# Designing a minibinder against a Flavobacteriaceae outer membrane protein

Our target is an outer membrane protein beta-barrel domain-containing protein from Flavobacteriaceae.

Target sequence: MKKLLLLSFCFLSFSFINAQGQASVEDGLLSINILTPGLEYEFGLTNSSTLDLRAGTGFAYRKNSFDEGFGVYPIFNVQYRYYYNLEKRLEKGKNINNNSANYIALSGAVQAGKPIIGDLEYNEGYFGAIGPVWGLQRYYGGGFKLDLNLGAGYGFNESGESFFSPLIGLRLGWRLSN

Starting binder: DIKDEFKKLIKKSVELLEKVLKKGGNPAIAAAAKKLRTAVEPFLDSDDDDEDEEEGYRALFRSLIQLIIAIAADD

The predicted pose of the binder on its target:
Amino acid sequence: MKKLLLLSFCFLSFSFINAQGQASVEDGLLSINILTPGLEYEFGLTNSSTLDLRAGTGFAYRKNSFDEGFGVYPIFNVQYRYYYNLEKRLEKGKNINNNSANYIALSGAVQAGKPIIGDLEYNEGYFGAIGPVWGLQRYYGGGFKLDLNLGAGYGFNESGESFFSPLIGLRLGWRLSN
Amino acid sequence: DIKDEFKKLIKKSVELLEKVLKKGGNPAIAAAAKKLRTAVEPFLDSDDDDEDEEEGYRALFRSLIQLIIAIAADD
Repeated sequence: MKKLLLLSFCFLSFSFINAQGQASVEDGLLSINILTPGLEYEFGLTNSSTLDLRAGTGFAYRKNSFDEGFGVYPIFNVQYRYYYNLEKRLEKGKNINNNSANYIALSGAVQAGKPIIGDLEYNEGYFGAIGPVWGLQRYYGGGFKLDLNLGAGYGFNESGESFFSPLIGLRLGWRLSN
Repeated sequence: DIKDEFKKLIKKSVELLEKVLKKGGNPAIAAAAKKLRTAVEPFLDSDDDDEDEEEGYRALFRSLIQLIIAIAADD
């Protein structure tokens, strides 16, 4: 019974909570990423939930006794986000514009194994991961975005291998549209 | 050459992050942002030393977590 109530908190409870709030996510946000160059679009699904799409880059660096390599790889990210503290932040006088709040999300990513910059190549054509994350997003003056998330998930590759994958993200960027 | 441009991008990005976060007026967030920028600097100079990269990654991860905690605590 308590386990079922906790499990139902994920989505069904979110819907009812969102219906009561005055604070809402933005309808659509287009931004560029500067630390991991890319293009990102986040659009509202409900008052508190969004779908965030990103096409951009990821990094890898390896150094050991035998080899040293660097790579920048194409990556596509998708996150289904629920922003859970929009009302609380608004009541405290905090900025909530442009979805400046904390969230939980189901996060997925697929990254190419061949770099577009650098010489560190993997045998796999792609790697992917999917799993839950916790995160925070903040917008500052001039449209500057800070987006941080942490979680863990199910990793996989072209060969069909499965593994534990930590999910750690830091996105910096600029808003391009309202 | 392309590698150098990418290092410049990283350097400028973390400097901008620190500048923006300092304007918020929270000293804990400002300190955490400075630690993150400092933790990134050895990676920008990786071509010129024999330093153990494991310690570099550990410092970088620690500084990122401290920034997250500082921002979340300001909530």

All structures and binding effects here are model predictions, so experiments could tell a different story.

## Variant 1

We begin with p.Ala72Tyr, in the binder's third helix, and the modelled interface improves greatly. Alanine only grazes target Leu136, whereas tyrosine rests against target Trp134. The larger ring probably covers aromatic surface that a methyl group cannot reach. This becomes the template, the design we build on.

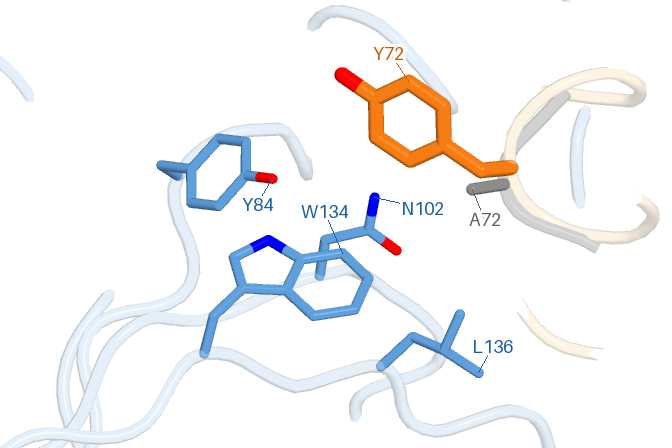
Here is p.Ala72Tyr, with the old side chain gray, the new one orange, and target residues, including Trp134 and Leu136, blue. Here and below, any dashes link polar atoms that lie close in one sampled model; only those that persist from model to model count as bonds in the text.

## Variant 2

Next comes p.Phe43Tyr/p.Glu53Leu, in helices 2 and 3, which is predicted to bind worse. Position 43 lets go of target Tyr61, and leucine cannot make glutamate's hydrogen bond to the backbone of target Lys63. The binder also shifts, losing contacts along helix 1. Either swap could be responsible.

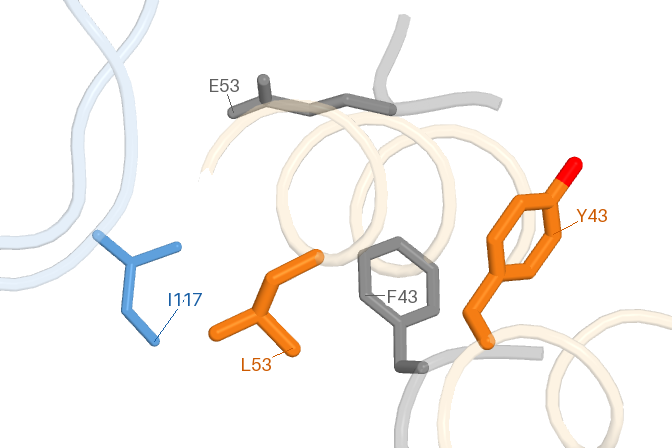
We see p.Phe43Tyr/p.Glu53Leu with target Ile117, the old binder overlaid on the new pose.

## Variant 3

With p.Asp49Ser/p.Ile68Met, the design comes out ahead in the prediction. The loop serine only brushes target Lys63. In helix 3, methionine keeps isoleucine's target partners, Trp134, Leu148 and Leu150, and adds Gly135 and Asn149. Its flexible chain may fit this patch better, though we cannot separate the swaps. Both enter the template.

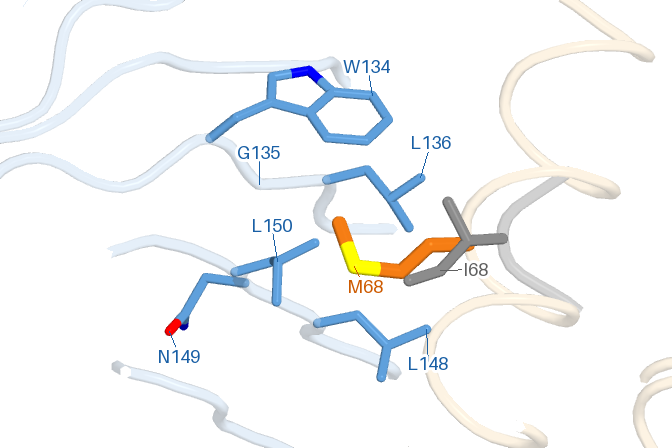
This is p.Ile68Met among target Trp134, Gly135, Leu148, Asn149 and Leu150.

## Variant 4

Now take p.Lys3Met/p.Phe43Tyr: the modelled interface deteriorates. In helix 1, methionine keeps lysine's contact with target Phe70 and adds Tyr61. But tyrosine at binder position 43 again loses target Tyr61, suggesting that its extra hydroxyl is poorly accommodated.

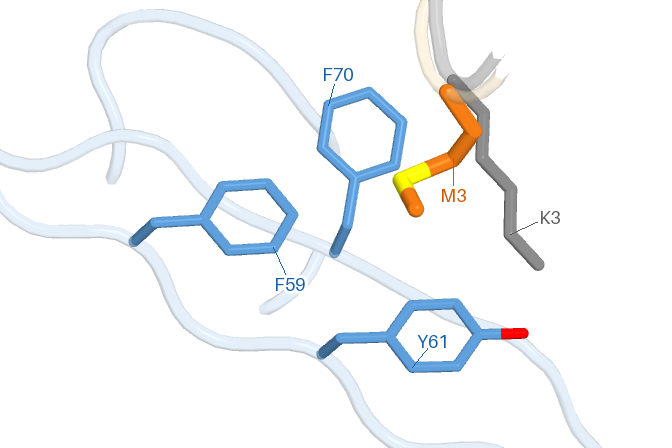
The p.Lys3Met swap appears with target Phe59, Tyr61 and Phe70, the old binder overlaid on the new pose.

## Variant 5

The helix 1 pair p.Lys3Met/p.Leu16Ile comes out behind in the prediction. Methionine gains target Phe59 and Tyr61, while isoleucine retains leucine's partners, target Phe144 and Trp174. The contacts don't explain the setback, although isoleucine generally suits helices less well than leucine.

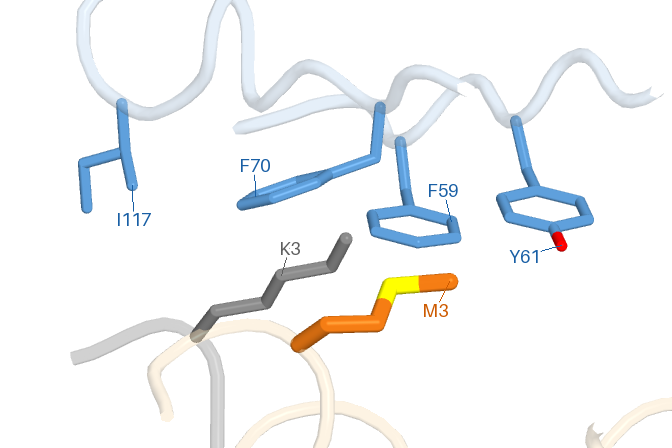
Here p.Lys3Met is drawn with target Phe59, Tyr61 and Phe70.

## Variant 6

What about p.Leu16Arg/p.Asp75Tyr? It is predicted to bind far worse, and the binder cannot be placed reliably. In the template, binder Leu16 lies against aromatic rings, and the terminal Asp75 forms salt bridges with target Arg89 and Arg138. Adding charge to a greasy patch and removing it beside a basic one could both hurt.

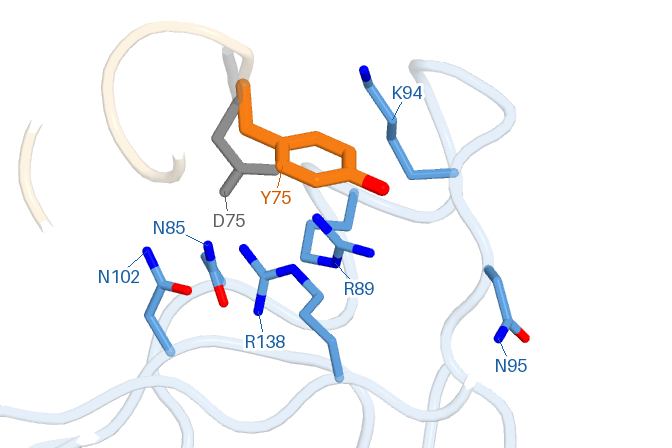
We see p.Asp75Tyr with target Asn85, Arg89 and Arg138, the variant overlaid on the template's pose.

## Variant 7

For p.Lys3Met/p.Met68Phe, the prediction is essentially level, so the template stays. Position 3 still meets target Phe70. Phenylalanine covers much the same patch as methionine, trading target Asn149 for Leu136. Position 68 seems to tolerate either large hydrophobic residue, unless the swaps offset each other.

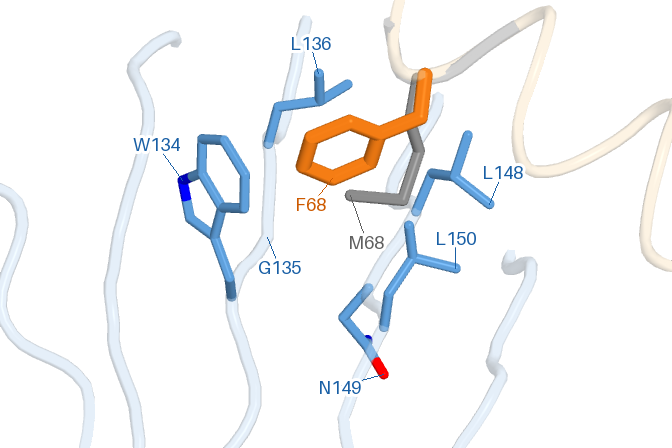
This is p.Met68Phe among target Trp134, Leu136, Leu148 and Leu150.

## Variant 8

With p.Ile10Leu/p.Leu17Gln/p.Ile71Val/p.Tyr72Gln, across helices 1 and 3, the modelled interface deteriorates sharply, leaving no trustworthy arrangement. Binder Leu17 had nestled among target Phe144, Leu146 and Leu172, and binder Tyr72 against target Trp134. The polar glutamines are likelier culprits than the conservative swaps, but none is tested alone.

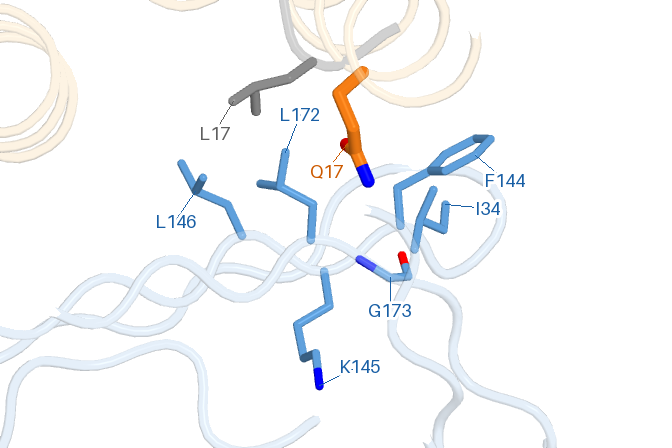
The p.Leu17Gln swap appears with target Phe144, Leu146 and Leu172.

## Variant 9

In helix 3, p.Tyr57Phe/p.Phe61Leu is predicted to bind worse. Without its hydroxyl, position 57 loses both a hydrogen bond to the backbone of target Tyr61 and its packing there. Position 61 still touches target Ile168, so the missing hydroxyl is the more evident suspect.

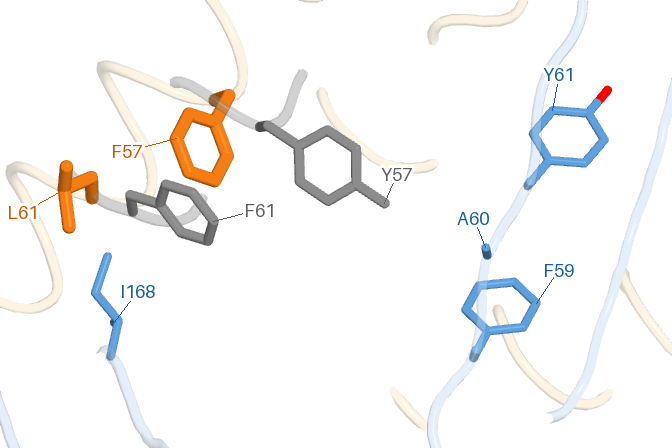
Here p.Tyr57Phe/p.Phe61Leu is drawn with target Phe59, Tyr61 and Ile168.

## Variant 10

A single swap in helix 1, p.Leu21Phe, comes out far behind in the prediction. Leucine sits against target Tyr140; with phenylalanine, no dependable placement emerges. Perhaps the rigid ring is too bulky for this spot.

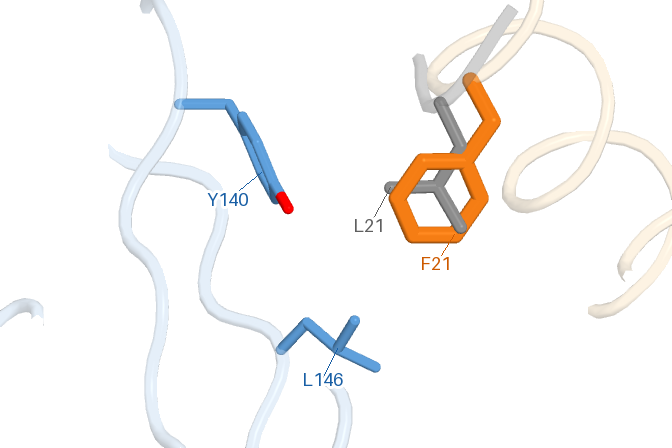
This is p.Leu21Phe beside target Tyr140 and Leu146.

## Variant 11

Next door, p.Val20Thr leaves predicted binding about the same, and we keep the template. Threonine resembles valine in shape and still touches target Tyr140 and Phe144, which may explain why its hydroxyl is tolerated.

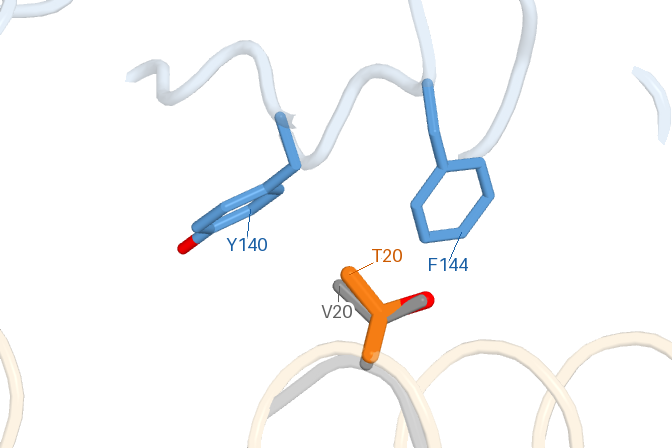
We see p.Val20Thr beside target Tyr140 and Phe144.

## Variant 12

The pair p.Ser49Asp/p.Tyr57Glu is predicted to bind much worse, with no convincing complex. Aspartate merely restores the starting loop residue. Suspicion therefore falls on glutamate, which puts a charge where tyrosine offered target Tyr61 a ring and a hydrogen bond.

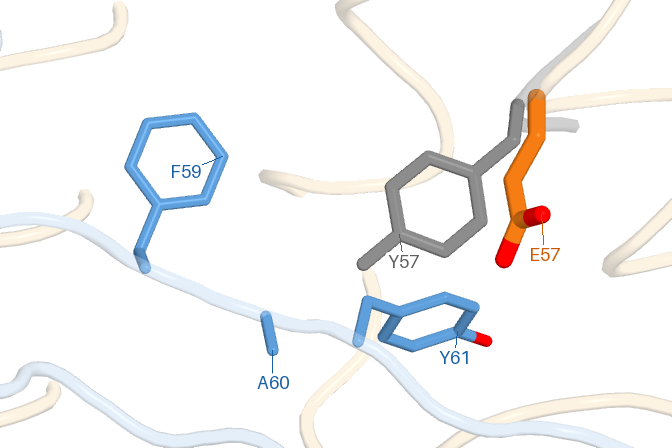
Here is p.Tyr57Glu with target Phe59, Ala60 and Tyr61, the variant overlaid on the template's pose.

## Variant 13

Under p.Ser46Asn/p.Glu53Asp, the modelled interface deteriorates. Loop position 46 loses only a glancing touch on target Glu68. Position 53 gives up more: a salt bridge to target Arg62 and hydrogen bonds with target Lys63. Aspartate keeps the charge but presumably lacks the reach.

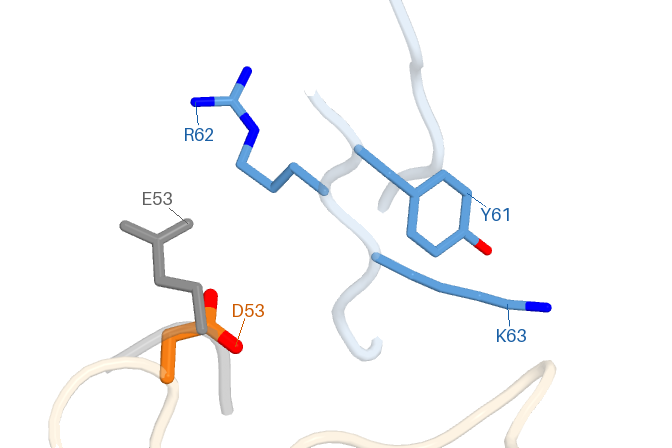
The p.Glu53Asp swap appears with target Tyr61, Arg62 and Lys63.

## Variant 14

Now consider p.Ser13Tyr/p.Asp52Trp/p.Tyr57Val/p.Phe61Trp, which falls far behind in the prediction and has no reliable position on the target. Bulkier residues replace binder Ser13, beside target Ile34, and binder Phe61, beside target Ile168. The loop gains a tryptophan, and position 57 loses its hydroxyl. Crowding and lost hydrogen bonding are both plausible.

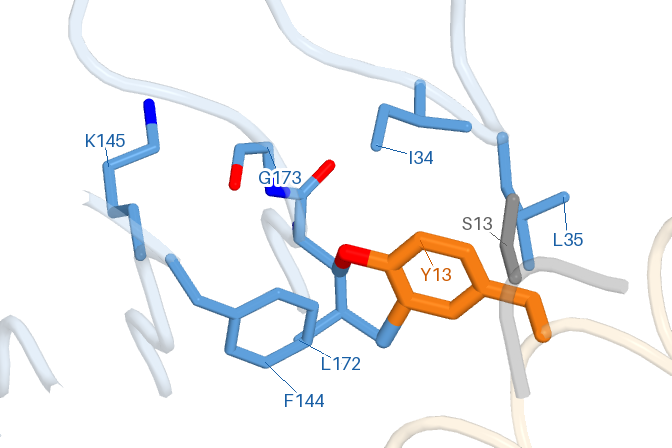
This is p.Ser13Tyr with target Ile34, Leu35, Phe144 and Leu172.

## Variant 15

In helix 3, p.Glu53Gln/p.Ile71Leu is predicted to bind worse. Glutamine keeps a hydrogen bond to target Lys63 but, being neutral, forfeits the salt bridge to target Arg62. Leucine holds target Leu136 and loses Arg138. Either loss may matter.

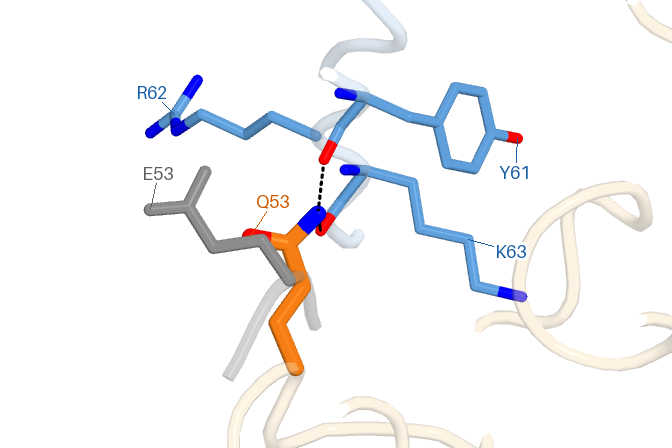
We see p.Glu53Gln beside target Tyr61, Arg62 and Lys63.

## Variant 16

With p.Leu16Phe/p.Val20Leu/p.Phe61His/p.Tyr72Ile, the modelled interface deteriorates greatly. All four helical positions keep their target partners, so the contacts offer no clear explanation. Possibly polar histidine suits target Ile168 poorly, or isoleucine cannot replace a ring against target Trp134.

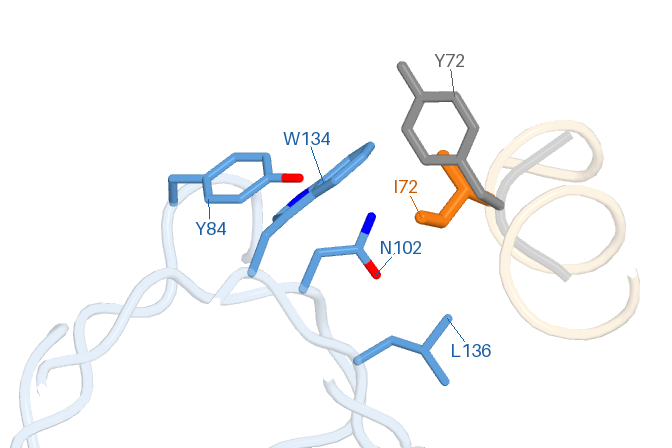
Here p.Tyr72Ile is drawn with target Trp134 and Leu136.

## Variant 17

On its own, p.Glu53Asp comes out far behind in the prediction. The links to target Arg62 and Lys63 vanish again, and now we can attribute that to a side chain one carbon shorter. Why variant 13 suffers less is unclear from the contacts.

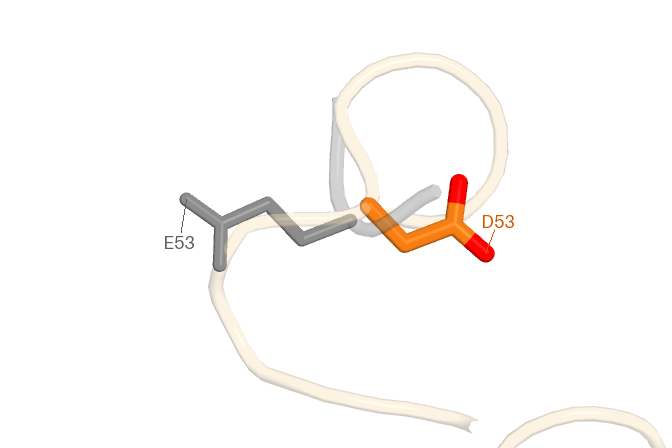
This is p.Glu53Asp, the old binder overlaid on the new pose, with no target residue near enough to draw.

## Variant 18

We turn to p.Ile2Asp/p.Lys3Met/p.Leu9Trp/p.Ile71Val, which is predicted to bind better and becomes the template. In helix 1, tryptophan keeps leucine's contact with target Ile34, adds Pro37, and hydrogen-bonds to the target backbone at Ile34 and Leu35. Position 2 moves from target Ile117 to Phe70, while methionine spreads across target Tyr61, Glu68, Gly69 and Phe70. In helix 3, valine retains isoleucine's partners.

Elsewhere, binder Lys7 gains a salt bridge to target Glu68, though some helix 1 packing is lost. Tryptophan is an appealing explanation, since earlier variants with binder Met3 bring no gain, but the credit belongs to the group.

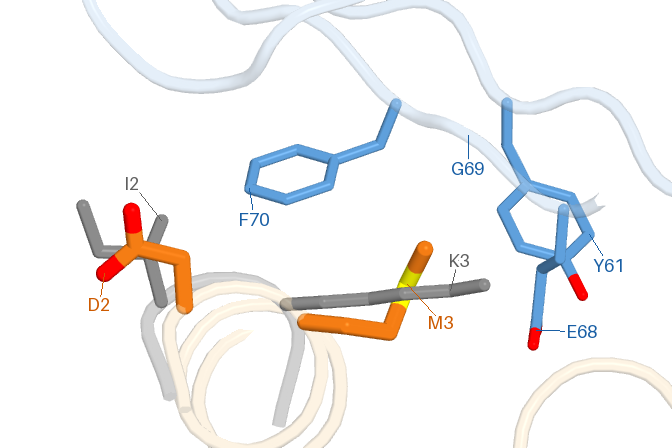
We see p.Ile2Asp/p.Lys3Met with target Tyr61, Glu68, Gly69 and Phe70, the old binder overlaid on the new pose.

## What this target wants

Our best design carries the swaps of variants 1, 3 and 18. It is predicted to bind far better than the start, with a confidently modelled interface.

Final binder: DDMDEFKKWIKKSVELLEKVLKKGGNPAIAAAAKKLRTAVEPFLDSDDSDEDEEEGYRALFRSLIQLMIAVYADD

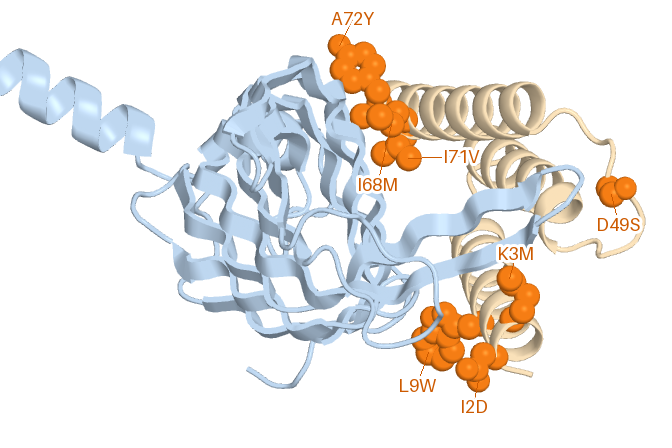
The final complex shows the target in pale blue and the binder in pale orange, with changed side chains as orange spheres.

So what should you take away? The predictions favor a broad hydrophobic face on binder helices 1 and 3. Helix 1 offers Met3 and Phe6 around target Phe70, Trp9 at target Ile34, and leucines 16, 17 and 21 around target Tyr140 and Phe144. Helix 3 offers Phe61 to target Ile168, while methionine or phenylalanine at 68 and tyrosine at 72 cover target Trp134. That tyrosine is the only gain we can assign to a single swap.

They also favor precise polar contacts from the binder: the length and probably the charge of Glu53, the hydroxyl of Tyr57, and Asp75 facing the target's arginines.

They disfavor aspartate at binder position 53 and phenylalanine at 21. Less certainly, because these swaps come with others, they disfavor tyrosine at 43, arginine at 16 and glutamine at 17 or 72.